Mutations at the interface of a nanobody with TsaE

The target was the tRNA threonylcarbamoyladenosine biosynthesis protein TsaE from Bacteroidota, and the starting design was a 126-residue nanobody. Every structure and binding effect described here was predicted by computation, and no binder was made or tested. Residues are numbered sequentially along each chain, not by an antibody scheme.

Target sequence: MVYEIKSIETLDKFAQSLIEEWGDKRIFALEGPMGAGKTTIINSICRHLQCMDNVSSPTFAIINVYRTKEQGNIYHFDLYRLKNADELLATGALEYFDSGSWCFIEWPEIADNLLPDDTVWIKIRVLEDDTRRLEVQLKAGNCQKTM

Starting design: QVQLQESGGGLVQAGGSLTLSCAVSGLTFSDYYMGWFRQAPGKEREFVAAILSRGGSTYYTDSVKGRFTISRDNAKNTVFLQMNSLKPEDTAVYYCAAISKKYAEAIYSSSGYDYWGQGTQVTVSS

The predicted pose of the binder on its target:
């Protein structure tokens, strides 16, 4: 699936579409260069999940926990500072993935082998006109979704 | 006493399907992640698939992605491996294994799993 974000309106439509079309999944990995807008995109998704907390990148904390009105907790990971997947494992990450709660992961590449195969992978490219092009697919496995 | 008992193996033609089952007793099933490993003749036991205790998060080796599906039924203490589009290279003894989620440092490594079944033979003919 491919989406384009050009404005606040198209960002909001992306967030809504992601929840409607991919909301049977819980783990979302956002791959993109610095400044691609990963935290901004996560914030928009969290608003559609009725998040009650301010969303910011957990670069030093590794994991932020947000509350929602009716969707349970949201776990927001930032793996930028991790050296390897073992450092993520040491945080107890498997328990977060197993929790049934929403998980949003920035800089997921270093921990690819720890992310479940039912992870939704969002690859963000910044185009020459500053449009963000988002390619959304399952990390691996049996998904052949069309849209 | 912990017991893991695989079933559903057998002979199948290439392109065919099999469902493996593993009945688990003697442990609190919801406290364990479950895995499938396989061992072909002359090879080491290799990781195939794993599923976390709530049943939503799954892991697969690259060669089976898109063809195999792991699932679990916590009410029946059973884990399954649905194998589709089988290939001759899938021929192996398949083992069910359990790892405590409290000690799961390496979900992909056979050395991390505490309990093992006796295995079931899967043979894929060309």
């Amino acid at each position: 699936m491919v989406y384009e974000i050009k404005s606040i309106e198209t960002l909001d439509k992306f967030a809504q579409s992601l929840i409607e079309e991919w909301g049977d999944k819980r783990i979302f990995a956002l791959e993109g260069p610095m400044g691609a807008g990963k935290t901004t995109i996560i914030n928009s998704i969290c608003r559609h999940l009725q998040c009650m907390d301010n969303v910011s990148s957990p670069t030093f904390a590794i994991i932020n926990v947000y509350r929602t009105k009716e969707q349970g907790n949201i776990y927001h990971f930032d793996l930028y500072r991790l050296k390897n997947a073992d450092e993520l494992l040491a945080t107890g990450a498997l328990e977060y993935f197993d929790s049934g709660s929403w998980c949003f992961i920035e800089w997921p590449e270093i921990a690819d082998n720890l992310l479940p195969d039912d992870t939704v992978w969002i690859k963000i490219r910044v185009l020459e006109d500053d449009t963000r092009r988002l390619e959304v697919q399952l990390k691996a496995g049996n998904c052949q979704k069309t849209m | 006493q912990v017991q893991l008992q695989e079933s559903g193996g057998g002979l199948v033609q290439a392109g065919g399907s099999l469902t493996l089952s593993c009945a688990v007793s003697g442990l609190t099933f919801s406290d364990y992640y479950m895995g499938w490993f396989r061992q072909a003749p002359g090879k080491e036991r290799e990781f195939v698939a794993a599923i976390l205790s709530r049943g939503g998060s799954t892991y697969y080796t690259d060669s089976v992605k898109g063809r195999f599906t792991i699932s679990r039924d916590n009410a029946k203490n059973t884990v399954f491996l649905q194998m589709n589009s089988l290939k001759p290279e899938d021929t192996a003894v398949y083992y069910c294994a359990a790892i405590s989620k409290k000690y799961a440092e390496a979900i992909y490594s056979s050395s991390g799993y505490d309990y093992w079944g006796q295995g079931t033979q899967v043979t894929v003919s060309s």

The nanobody sat mainly on its CDR2 loop. Its Leu52, Ser53 and Arg54 gathered around the target's Asp98, while its Ser57, Thr58 and Tyr59 lay against the target's Phe97 and the stretch from Leu114 to Asp117. Framework residues Tyr60 and Lys65 also met that aspartate. From CDR1, Tyr33 reached the target's Leu94 and Glu95, and from CDR3, Tyr108 reached its Asn113. Each round mutated the best design so far, called the template, and compared the variant with it.

1. The first round changed Tyr33 to Thr in CDR1, where the tyrosine packed against the target's Leu94 and hydrogen-bonded to Glu95. With this mutation, the binder was predicted to hold the target less firmly, and the template stood. No reliable pose emerged. Threonine is probably too short to span the gap that the aromatic ring filled.

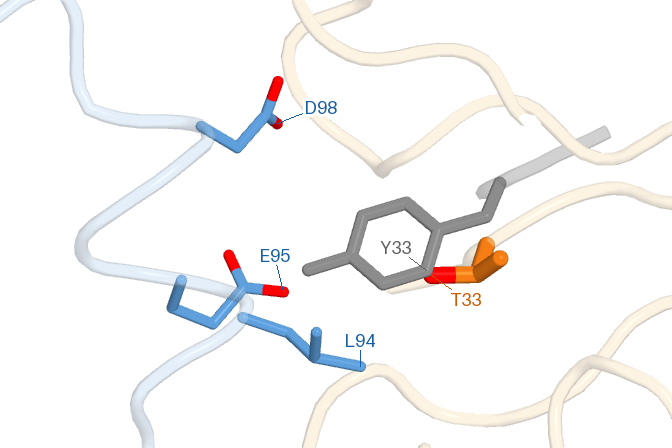
Tyr33 to Thr near the target's Leu94, Glu95 and Asp98, with the old side chain in gray, the new one in orange and target residues in blue. Dashes in these pictures mark polar contacts in a single prediction; only those that persist from model to model count as bonds in the text.

2. Ala106 to Gly altered a CDR3 residue that had no steady contact with the target. The mutation was a predicted upgrade to binding, and the variant became the template. The glycine only grazed the target's Leu89, too little to explain the gain. Its greater backbone freedom may have let the loop settle more comfortably.

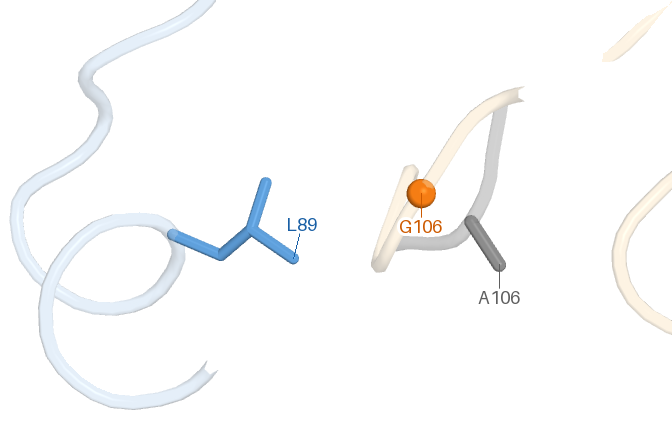
Ala106 to Gly near the target's Leu89.

3. Ser57 to Phe replaced a CDR2 serine that hydrogen-bonded to the backbone of the target's Phe97 and rested against Pro116. The variant showed a large loss of predicted affinity and was set aside. It could not be placed on the target with confidence. Phenylalanine lacks the hydroxyl and was probably too bulky for this space.

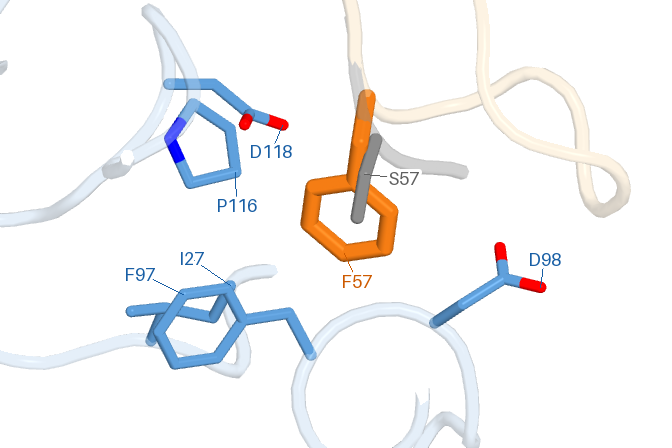
Ser57 to Phe beside the target's Phe97, Asp98 and Pro116.

4. Tyr59 to Ile removed a CDR2 ring that lay across the target's Leu114, Leu115 and Pro116, with a hydrogen bond to the Leu114 backbone. With isoleucine, the modelled binder held the target far less firmly, so the tyrosine stayed. The complex had no dependable pose. A short, branched hydrocarbon presumably supplied neither the flat surface nor the polar tip.

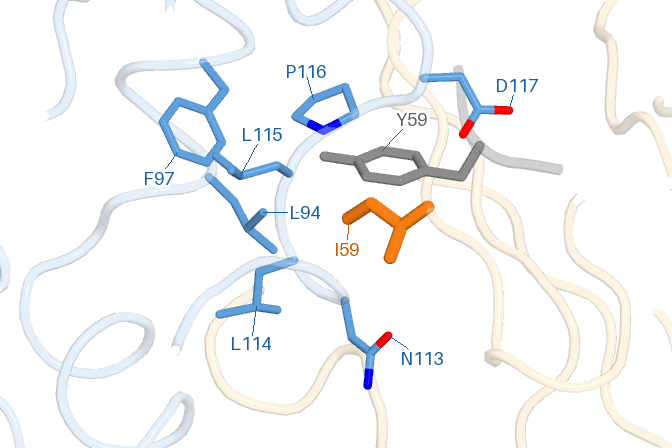
Tyr59 to Ile beside the target's Leu114, Leu115 and Pro116.

5. Tyr59 to Met put a long, flexible side chain in place of the same ring and its hydrogen bond. This was a predicted downgrade to binding and was not kept. Methionine packed against the target's Leu94 and Leu114, and the pose shifted. The binder's Ile107 now met Leu94, its Tyr108 packed on Leu114 instead of Asn113, and its Lys65 hydrogen-bonded to Asn113. However, the Tyr60 hydrogen bond and Lys65 salt bridge to the target's Asp117 were lost, which the new contacts apparently did not repay.

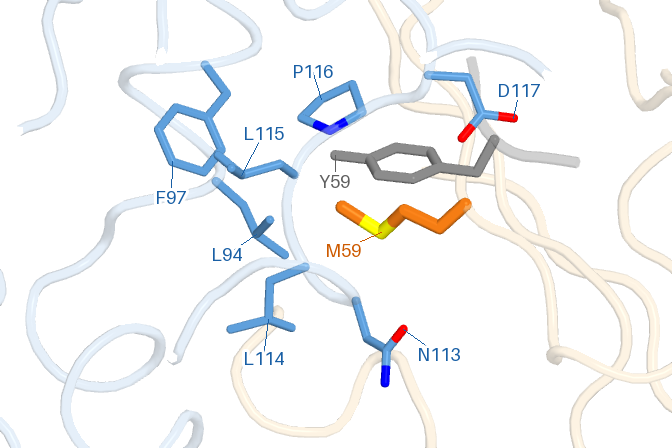
Tyr59 to Met among the target's Leu94, Asn113, Leu114 and Asp117.

6. Tyr59 to Gly removed the side chain that covered the target's Leu114 to Pro116 altogether. Predicted affinity fell sharply, and the template was unchanged. No trustworthy pose was found, consistent with the ring helping to seat the whole binder.

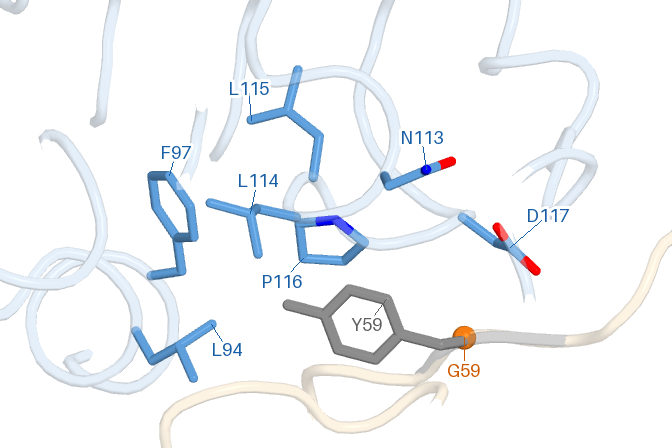
Tyr59 to Gly, laid onto the template's pose, near the target's Leu114, Leu115 and Pro116.

7. Ser53 to Thr added a methyl group to a CDR2 residue that hydrogen-bonded to the target's Asp98 through both backbone and side chain. With threonine, the binder was expected to hold the target about as firmly, and the template retained serine. Both interactions survived, suggesting that the hydroxyl served equally well and the methyl added little.

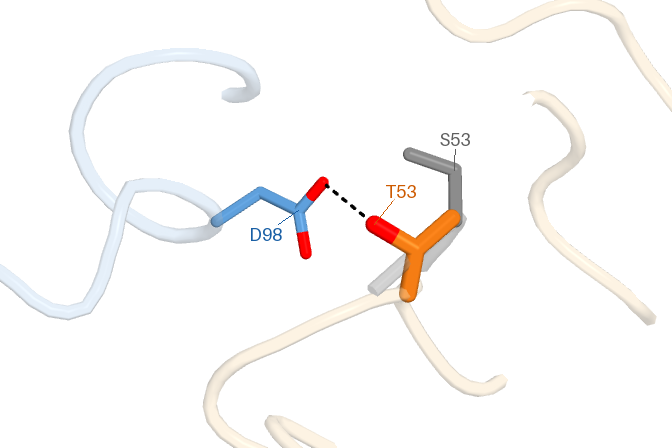
Ser53 to Thr beside the target's Asp98.

8. Ser109 to Val changed a CDR3 residue with no lasting target contact. The mutation was roughly neutral for predicted binding and was not adopted. Valine likewise found no steady partner, which probably explains the indifference. Elsewhere, the binder's Arg54 lost its packing and hydrogen bond with the target's Ser99, at no evident cost.

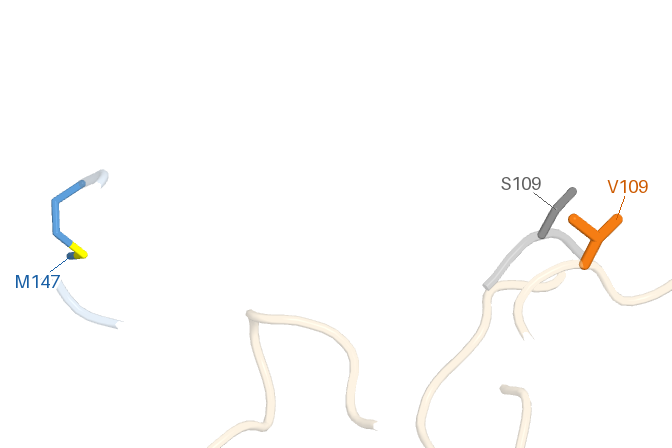
Ser109 to Val, shown with the target's Met147.

9. Tyr59 to Leu returned to the ring that packed on the target's Leu114 to Pro116 and bonded to the backbone there. The variant suffered a large loss of predicted affinity and was discarded. Its pose could not be established. As with isoleucine, hydrophobicity alone seemed a poor substitute for tyrosine's shape and hydrogen bond.

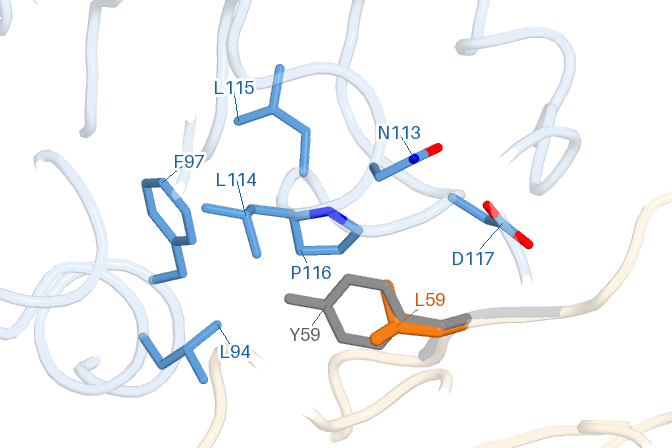
Tyr59 to Leu, laid onto the template's pose, near the target's Leu114, Leu115 and Pro116.

10. Ser57 to Leu exchanged the hydroxyl that bonded to the target's Phe97 backbone, next to Pro116, for a hydrocarbon. With leucine, the binder was predicted to grip less firmly, and serine remained. Leucine packed on Phe97 and Pro116 without the hydrogen bond. The binder's Tyr33 and Arg54 gained hydrogen bonds to the target's Glu95 and Asp98 backbone, respectively, but Thr58 lost its backbone pairing with Asp117 and Tyr60 its packing there. The extra bulk may have lifted the neighbouring strand away.

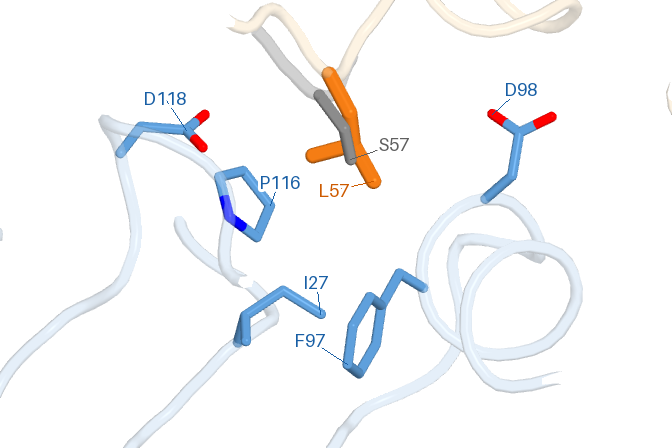
Ser57 to Leu beside the target's Phe97 and Pro116.

11. Lys101 to Phe replaced a CDR3 lysine that only brushed the target's Glu95. The calculation marked this as a downgrade to binding, and the lysine was retained. Phenylalanine packed against Glu95, but closer contact did not help. Trading a positive charge for a nonpolar ring probably suited this acidic surface poorly.

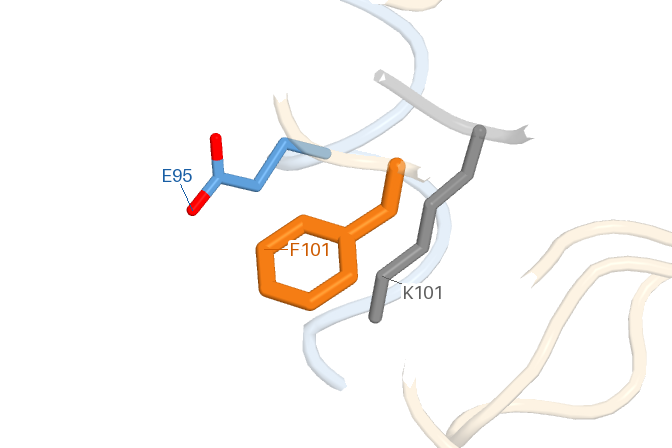
Lys101 to Phe beside the target's Glu95.

12. Arg54 to His changed a CDR2 residue that packed on the target's Asp98 and Ser99, bonding to Asp98 through its own backbone and also to the backbone of Ser99. The variant gained predicted affinity and became the template, carrying Gly106 forward. Histidine kept the packing and the Asp98 bond but lost the bond to Ser99. The contacts did not explain the gain, although a compact ring may cost less to immobilize than a flexible arginine.

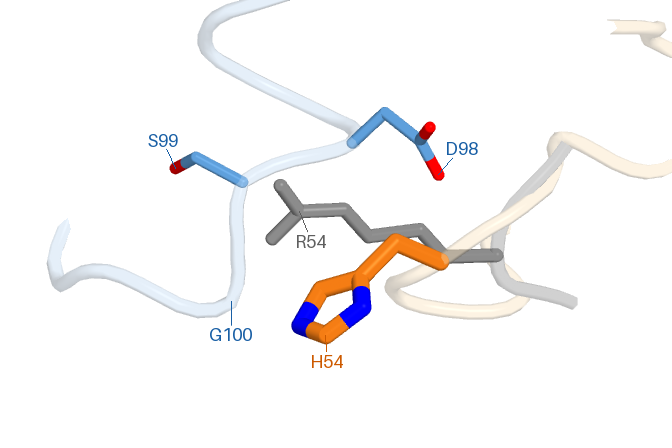
Arg54 to His beside the target's Asp98, Ser99 and Gly100.

13. Leu52 to Lys introduced a charge where the CDR2 leucine packed against the target's Phe97 and Asp98. With lysine, the modelled hold on the target was far weaker, and the mutation was rejected. No convincing pose remained. Despite the nearby aspartate, the site probably depended on leucine's close fit, and burying a charge would have added to the cost.

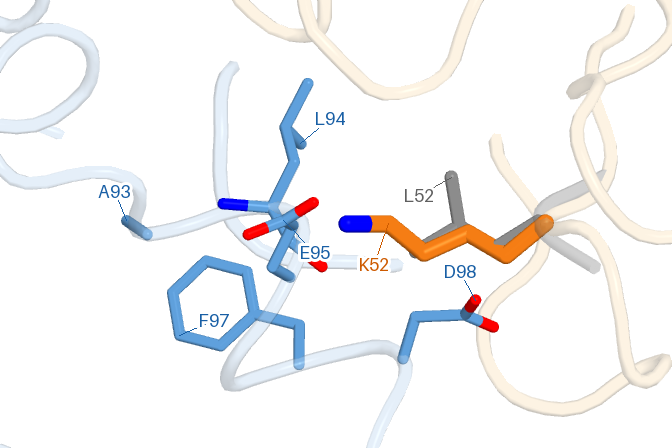
Leu52 to Lys, laid onto the template's pose, near the target's Leu94, Phe97 and Asp98.

14. Thr58 to Arg altered a CDR2 residue whose contact was a backbone-to-backbone hydrogen bond with the target's Asp117. This was a major predicted upgrade to binding, and it joined Gly106 and His54 in the template. Arginine preserved that bond and also engaged the target's Asp118 through packing, a backbone hydrogen bond and a salt bridge. The binder's Ser57 also recovered its bond to the Phe97 backbone, which had lapsed in the preceding template. The long, positive side chain likely helped by recruiting an unused carboxylate without disturbing the backbone pairing.

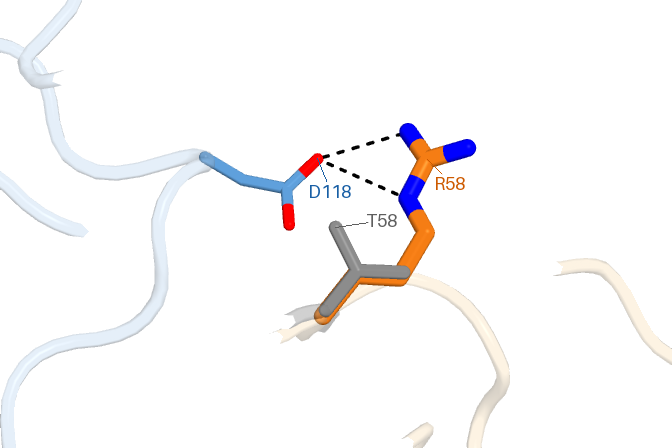
Thr58 to Arg beside the target's Asp118.

15. Tyr33 to Gln replaced the CDR1 ring, which in this template packed on the target's Leu94 and Asp98. Predicted affinity dropped steeply, so tyrosine was kept. Glutamine scarcely reached Leu94, and the binder's Lys101 lost a salt bridge that it had by then formed with Asp98. Together with the threonine result, this suggested a need for broad aromatic packing that smaller polar residues could not meet.

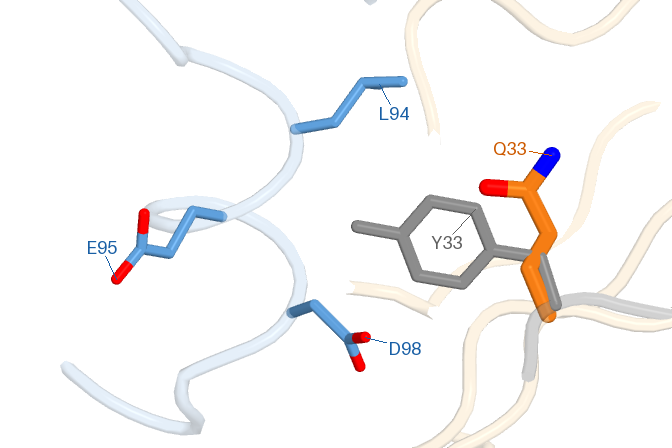
Tyr33 to Gln near the target's Leu94, Glu95 and Asp98.

16. Tyr59 to Trp enlarged the ring that covered the target's Leu114 to Pro116 and bonded to the Leu114 backbone. With tryptophan, the binder was predicted to hold less firmly, and the template stood. The indole kept those contacts, added packing on Leu94 and bonded to the Leu115 backbone, while the binder's Lys65 was no longer close to the like-charged Lys139 of the target. These apparently favorable changes did not explain the loss; the site may simply match tyrosine's dimensions better.

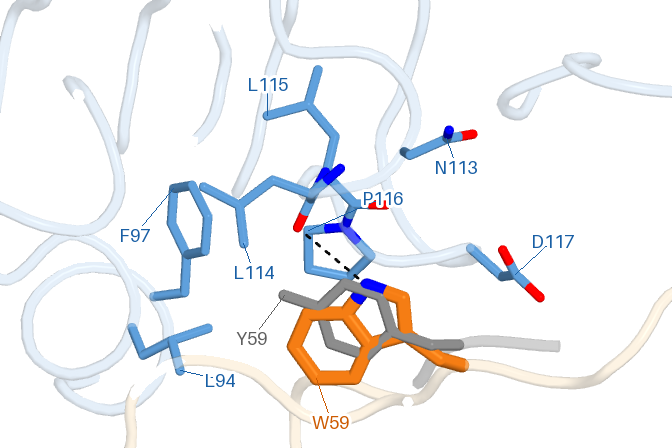
Tyr59 to Trp among the target's Leu94, Leu114, Leu115 and Pro116.

17. Ser57 to Asn placed an amide where the serine bonded to the target's Phe97 backbone and touched Pro116. The mutation was a computed downgrade to binding and was not carried forward. Asparagine made the same contacts, so they did not account for the difference. Since phenylalanine and leucine had also fared worse, limited room was the likeliest common cause.

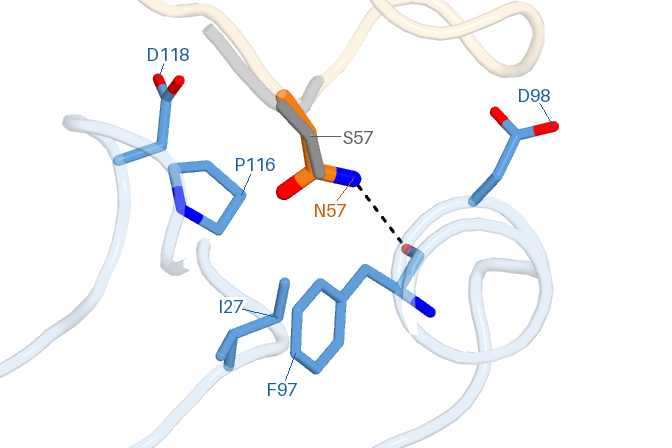
Ser57 to Asn beside the target's Phe97 and Pro116.

18. Leu52 to Ile moved the branch point of the side chain that packed on the target's Phe97 and Asp98. The variant showed a large loss of predicted affinity, and leucine stayed. No pose could be assigned with confidence. Because isoleucine matches leucine in size and hydrophobicity, this result and the lysine result pointed to a requirement for shape.

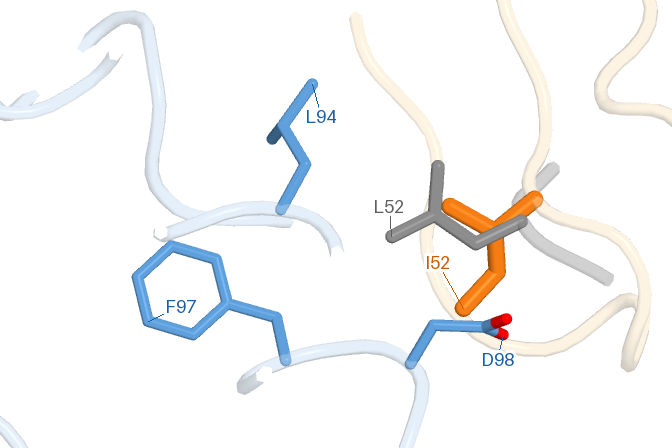
Leu52 to Ile near the target's Leu94, Phe97 and Asp98.

The best design overall came from round 14 and combined Ala106 to Gly, Arg54 to His and Thr58 to Arg. It was predicted to bind far better than the starting design, and its interface was modelled with confidence.

Final design: QVQLQESGGGLVQAGGSLTLSCAVSGLTFSDYYMGWFRQAPGKEREFVAAILSHGGSRYYTDSVKGRFTISRDNAKNTVFLQMNSLKPEDTAVYYCAAISKKYAEGIYSSSGYDYWGQGTQVTVSS

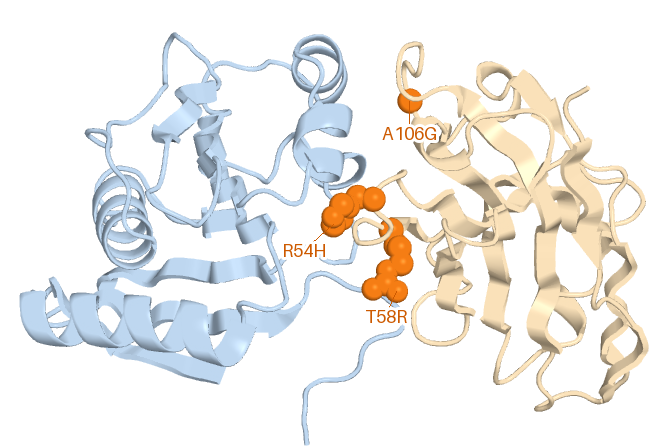
The whole final complex, with the target in pale blue, the binder in pale orange and the side chains that differ from the start as orange spheres.

Taken together, the predictions favored a binder that fitted closely over the target's Leu94, Phe97 and Leu114 to Pro116 while offering polar partners to the surrounding aspartates. On the binder, the packing called for tyrosine at position 33, leucine at 52 and tyrosine at 59, with a small serine at 57 bonding to the target's backbone. The target's Asp98 was best served by a small hydroxyl residue at 53, histidine at 54 and lysine at 101. Its Asp117 was held by the backbones of binder residues 58 and 60 and by Lys65, and arginine at 58, reaching the target's Asp118, gave the largest predicted gain. In CDR3, glycine was preferred to alanine at 106, while Tyr108 maintained the contact with the target's Asn113.

The predictions argued against smaller polar residues at binder position 33, a charge or altered branching at 52, anything larger than serine at 57, and a nonpolar ring at 101. At 59, neither glycine, aliphatic chains nor a larger ring matched tyrosine. Added contacts alone did not ensure a predicted gain, and the most favorable mutation reached a complementary charge while leaving the existing fit intact.